Student: Which surface of the target, a bacterial DUF1090 domain-containing protein, does this 63-residue minibinder cover?

Target: MSMLLLAGQAYGSEAVGCKARQQAVKEQLVFAKAHDNADQVAGLERALRNIETHCTDAGLFKEQQQRVAELKEQVNERLVELQNARVTGKPDKIAKKQAKLEEAQTKLLAAQRELDALSKLIKP

Starting binder: QSESEKIEESQKRIKELIKLQKIISKLEKEIYKNIDSGSPEVDKMIEILFKLYDLEMEMTKEL

Tutor: Its two helices cover a long helical face, from target Ala58 to Arg86 and Leu101 to Ser119, plus the loop around Ile122. Hydrophobic side chains lie there among glutamines and charged residues. The structures, and every verdict of stronger, weaker or unchanged binding, are computed rather than measured.

Student: What does Glu56→Tyr do in the binder's second helix?

Tutor: It comes out about level with the start, which remains the working design. A salt bridge to target Lys72 gives way to packing against target Val75 and Leu108, while other contacts shift. The gains may simply offset the losses.

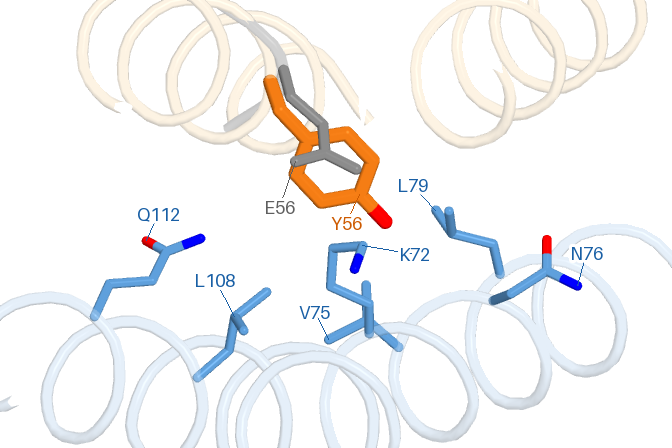
Glu56→Tyr near target Lys72, Val75 and Leu108, with the old side chain gray, the new one orange and target residues blue. Here and below, any dashes link polar atoms that lie close in one sampled model; the text counts only contacts that most of the models share.

Student: And Ile7→Tyr, in the first helix?

Tutor: This mutation is predicted to improve binding, so it enters the working design. Isoleucine only grazes target Gln83 and Val87, tyrosine makes no lasting contact, and binder Tyr53 loses its packing on target Lys72. The contacts do not explain the gain.

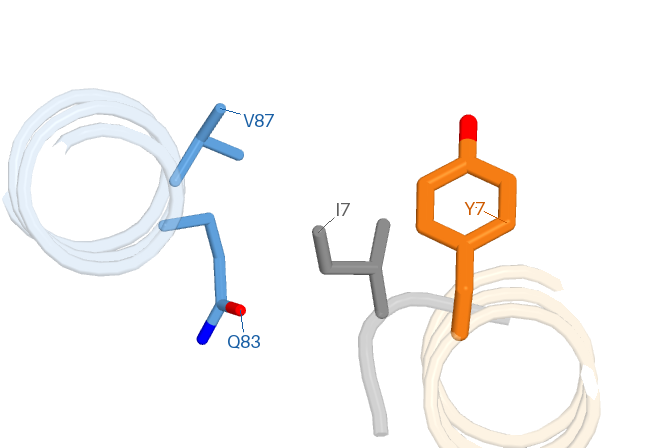
Ile7→Tyr beside target Gln83 and Val87.

Student: What about Tyr53→Val, in the second helix?

Tutor: It comes out far behind in the prediction and is dropped. Tyrosine rests against target Gln112, whereas the mutant cannot be placed reliably on the target. Valine may be too short to fill the ring's space, and it is less suited to a helix.

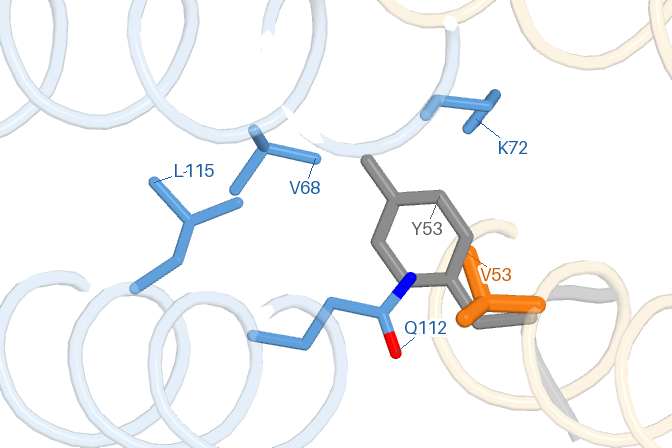
Tyr53→Val laid onto the earlier design's pose, near target Val68, Lys72, Gln112 and Leu115.

Student: How does Leu17→Ala/Tyr53→Trp fare?

Tutor: The pair is computed to be highly unfavorable. In the working design, Leu17 on the first helix brushes target Leu79 and Tyr53 meets target Gln112; the mutant has no dependable bound arrangement. Tryptophan might be too bulky, or alanine might remove support within the binder, but their effects cannot be separated.

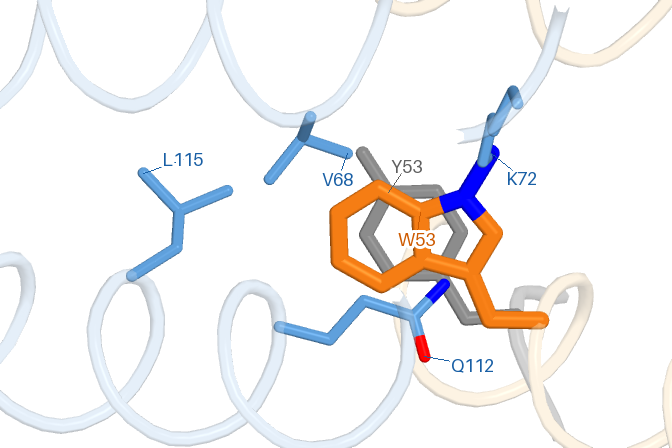
Tyr53→Trp among target Val68, Lys72, Gln112 and Leu115.

Student: What happens with Asp36→Arg, at the end of the first helix?

Tutor: The predicted effect is strongly negative. Aspartate forms a salt bridge with target Lys62, and with arginine the binder's placement becomes uncertain. Reversing the charge plausibly turns attraction into repulsion.

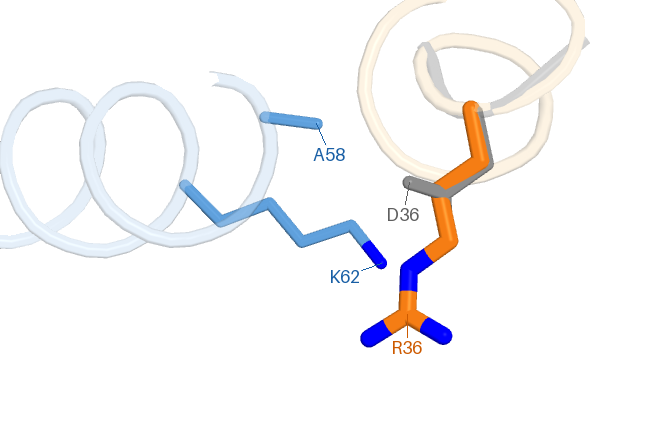
Asp36→Arg superimposed on the earlier design's pose, beside target Ala58 and Lys62.

Student: And Thr60→Ile, late in the second helix?

Tutor: It comes out ahead and joins Tyr7 in the working design. Threonine only skims target Val75, Leu79, Leu101 and Gln105, while isoleucine settles against Leu101 and Gln105. A larger side chain with no hydroxyl seems to fit this mostly hydrophobic patch more snugly.

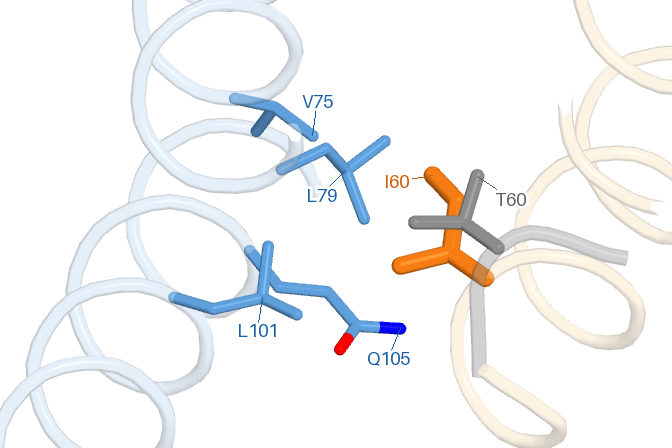
Thr60→Ile with target Val75, Leu79, Leu101 and Gln105.

Student: What does Phe50→Asn/Met57→Ile do on that same helix?

Tutor: It is predicted to impair binding severely. Phe50 lies against target Gln112, Leu115 and Asp116. Met57 contacts target Gln105, Leu108 and Leu109, with a backbone hydrogen bond to Gln105. No convincing complex emerges for the mutant. Losing the aromatic surface could be responsible, as could exchanging a flexible chain for a branched one.

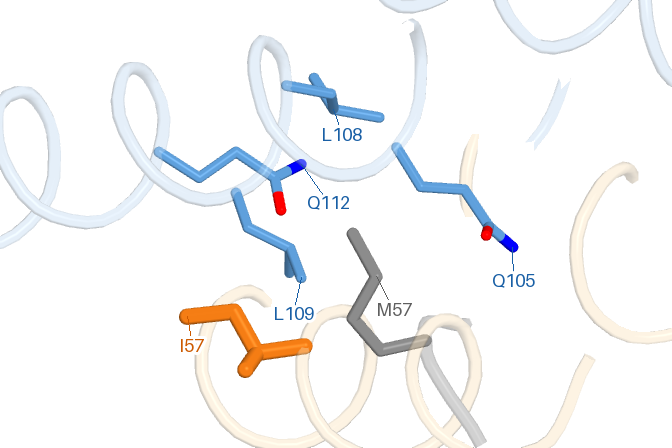
Met57→Ile near target Gln105, Leu108, Leu109 and Gln112.

Student: How about Ile35→Phe, in the first helix?

Tutor: That mutant is far inferior by the score. Isoleucine nestles among target Ala58, Phe61, Lys62 and Ile122, but with phenylalanine there is no trustworthy pose. The site probably cannot accommodate a large, rigid ring, even a hydrophobic one.

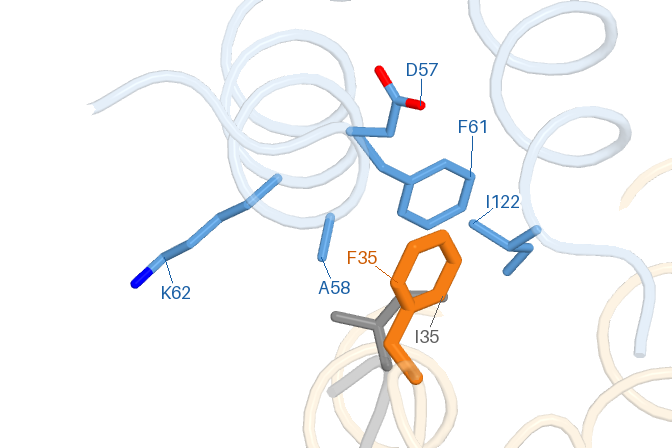
Ile35→Phe among target Ala58, Phe61, Lys62 and Ile122.

Student: And Asp36→Ile/Tyr53→Trp?

Tutor: The prediction puts it far behind. How it would sit on the target is unresolved, but isoleucine cannot keep the salt bridge to target Lys62, and tryptophan enlarges the ring facing target Gln112. Tryptophan again comes with another mutation, so its own effect is unknown.

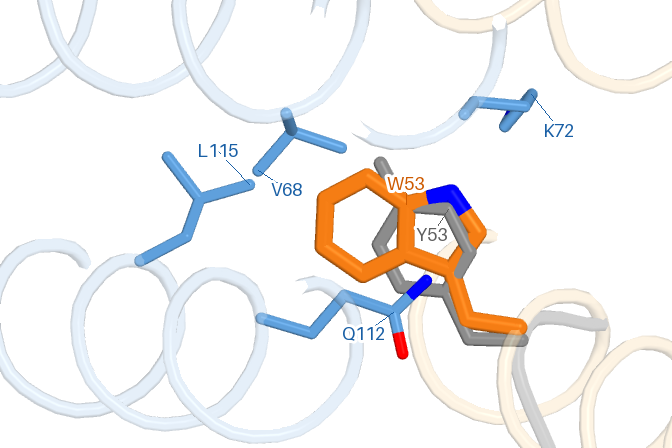
Tyr53→Trp laid onto the earlier design's pose, with target Val68, Lys72, Gln112 and Leu115.

Student: What comes of Tyr7→Pro/Ile60→Val?

Tutor: The predicted effect is large and negative. In the current working design Tyr7 does lean on target Gln83 and Val87, while proline finds no steady partner. Val60 keeps isoleucine's contacts with target Leu101 and Gln105 and adds Leu79. Elsewhere, binder Ser10 loses its hydrogen bond to target Gln83, and binder Phe50 leaves target Gln112. Proline disrupting the first helix is a reasonable suspicion, though it is not tested alone.

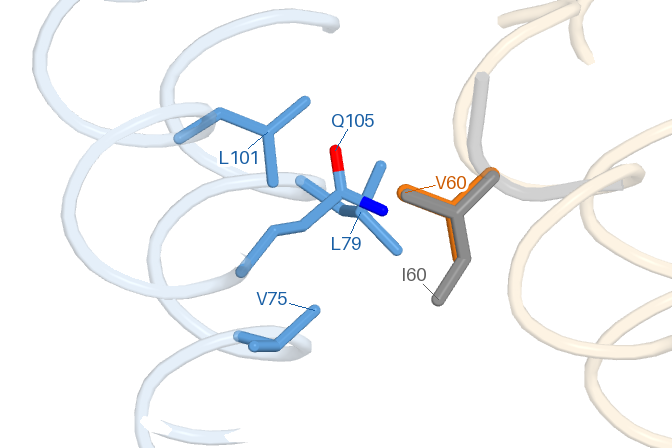
Ile60→Val beside target Val75, Leu79, Leu101 and Gln105.

Student: What about Tyr32→Ala/Met57→Glu, one in each helix?

Tutor: Predicted binding is essentially unchanged, and the pair is not adopted. Alanine barely reaches target Lys62 and Gln65, where tyrosine packs. Glu57 retains the backbone hydrogen bond to target Gln105 and packing on Leu109, but gives up Leu108. Binder Glu56 trades its salt bridge with target Lys72 for a hydrogen bond to target Gln112. Both positions may be tolerant, or the changes may compensate.

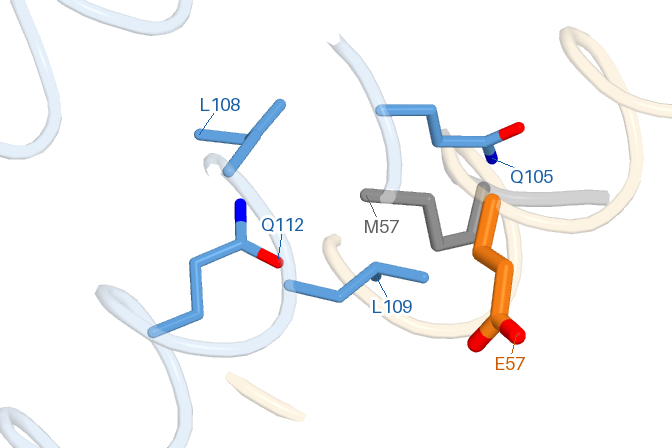
Met57→Glu with target Gln105, Leu108, Leu109 and Gln112.

Student: And Ile35→Val?

Tutor: It is computed to be about neutral, so isoleucine stays. Valine holds on to target Phe61 and Lys62 while losing Ala58 and Ile122, which suggests that the retained contacts are the ones that matter more.

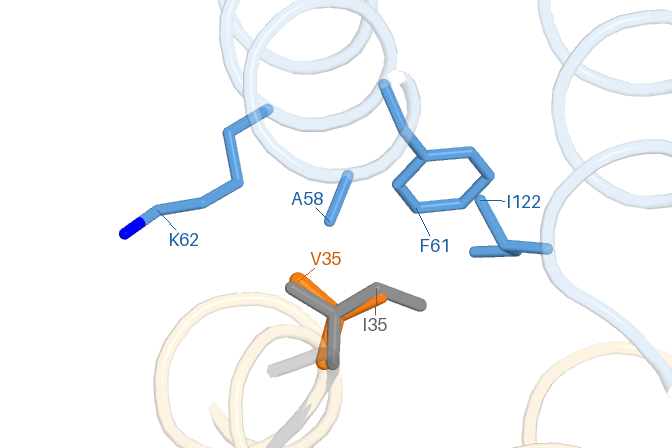
Ile35→Val near target Ala58, Phe61, Lys62 and Ile122.

Student: How does Ser10→Gln/Gln21→Asp do, in the first helix?

Tutor: By the score it is greatly inferior. Ser10 hydrogen-bonds to target Gln83 and Arg86, and Gln21 to target Asn76, whereas the mutant finds no well-defined placement. Lengthening one side chain while shortening and charging the other may spoil the geometry these bonds need.

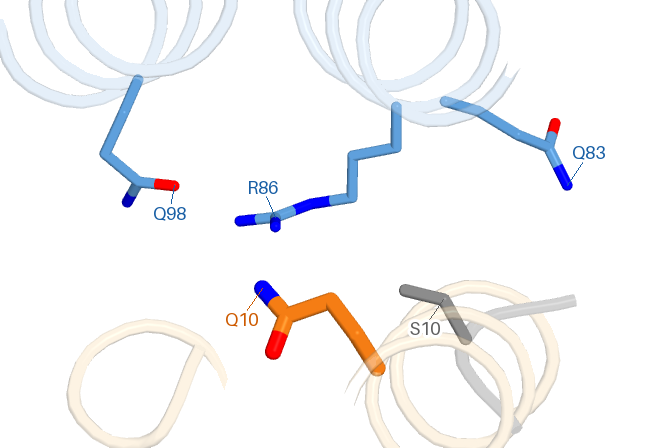
Ser10→Gln beside target Gln83, Arg86 and Gln98.

Student: What does Gln21→Glu/Tyr32→Gln do?

Tutor: It is predicted to impair binding greatly. Glu21 loses the hydrogen bond to target Asn76, and Gln32 keeps target Lys62 but not Gln65. Binder Phe50 also parts from target Gln112. Since alanine at 32 is tolerated in another pair, suspicion falls on Glu21, which lacks glutamine's hydrogen-bond donor, but neither mutation is isolated.

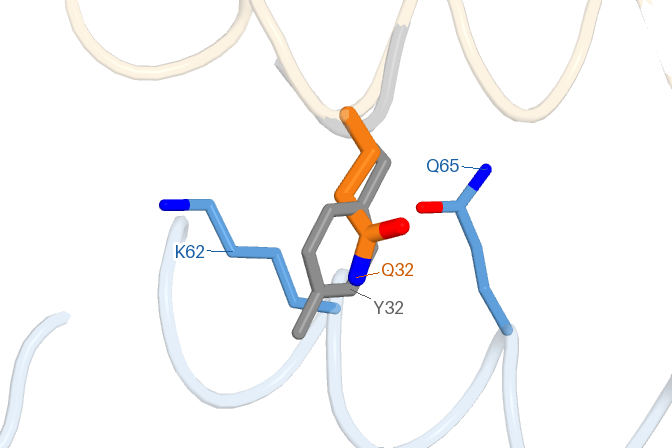
Tyr32→Gln with target Lys62 and Gln65.

Student: And Tyr32→Phe/Asp43→His?

Tutor: This pair is computed to be favorable, and both enter the working design. Phenylalanine covers target Lys62 and Gln65 as tyrosine does, so the hydroxyl appears dispensable. Early in the second helix, Asp43 has no stable target partner, whereas histidine hydrogen-bonds to the backbone of target Ile122. That bond may help, though the credit belongs to the pair.

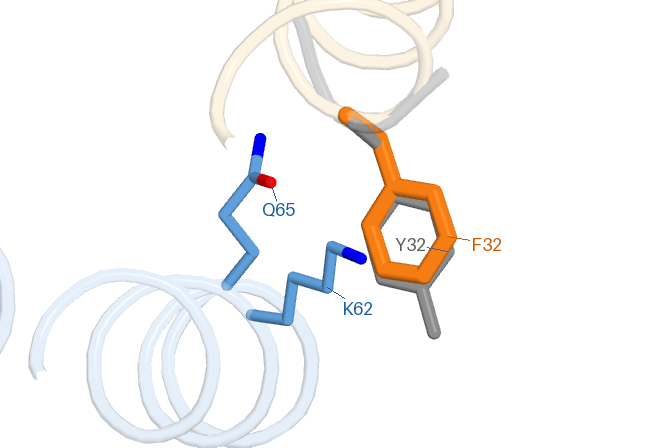
Tyr32→Phe beside target Lys62 and Gln65.

Student: What happens with Ile35→Leu/Ile60→Tyr?

Tutor: It comes out behind in the prediction and is set aside. Leu35 keeps target Phe61, Lys62 and Ile122 and adds Ala58. Tyr60 leaves target Leu101 for Val75, Gln105 and a hydrogen bond to Asn76, while binder Phe50 loses target Gln112. The new contacts may come at the cost of a poorer overall fit.

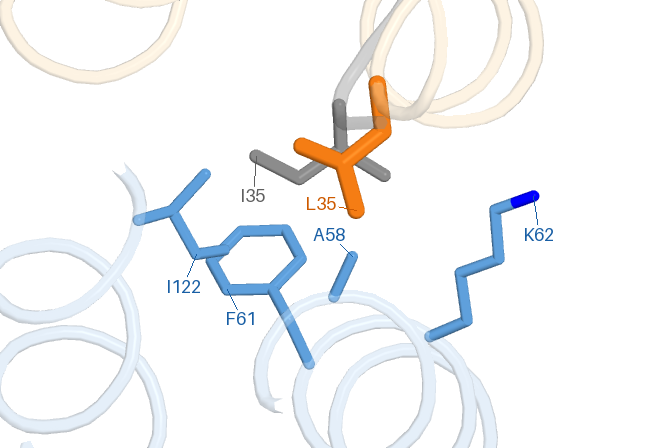
Ile35→Leu among target Ala58, Phe61, Lys62 and Ile122.

Student: Which design is best overall?

Tutor: The one carrying Ile7→Tyr/Tyr32→Phe/Asp43→His/Thr60→Ile. It comes out far ahead of the start in the prediction, with a confidently modelled interface.

Final binder: QSESEKYEESQKRIKELIKLQKIISKLEKEIFKNIDSGSPEVHKMIEILFKLYDLEMEMIKEL

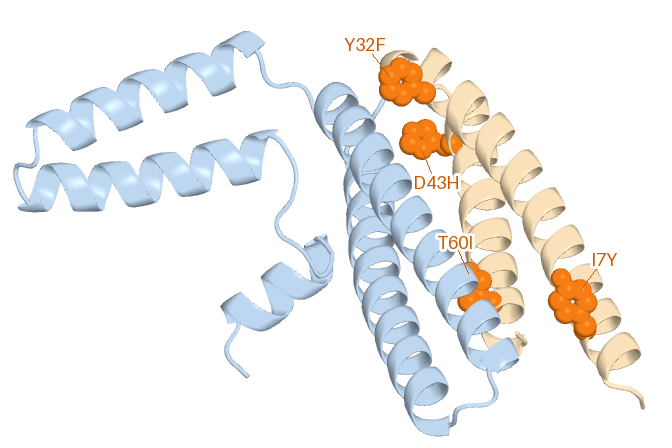
The final complex, with the target pale blue, the binder pale orange and side chains that differ from the start as orange spheres.

Student: So what does this target want from a binder?

Tutor: The predictions favor nonpolar side chains sized to their sites. On the binder, that means isoleucine or valine at 35 against target Phe61, isoleucine at 60 against target Leu101, and keeping the rings of Phe50 and Tyr53 near target Gln112.

They also favor well-matched polar partners: an acidic Asp36 for target Lys62, Ser10 for target Gln83, Gln21 for target Asn76, and His43, introduced with Phe32, for the backbone of target Ile122. Binder Tyr7 is favored for unclear reasons, while positions 32, 56 and 57 appear to allow some variety.

They disfavor arginine at 36, phenylalanine at 35 and valine at 53. With less certainty, because the evidence comes from paired mutations, they also argue against proline at 7, an acid at 21, a small polar residue at 50, tryptophan at 53 and tyrosine at 60.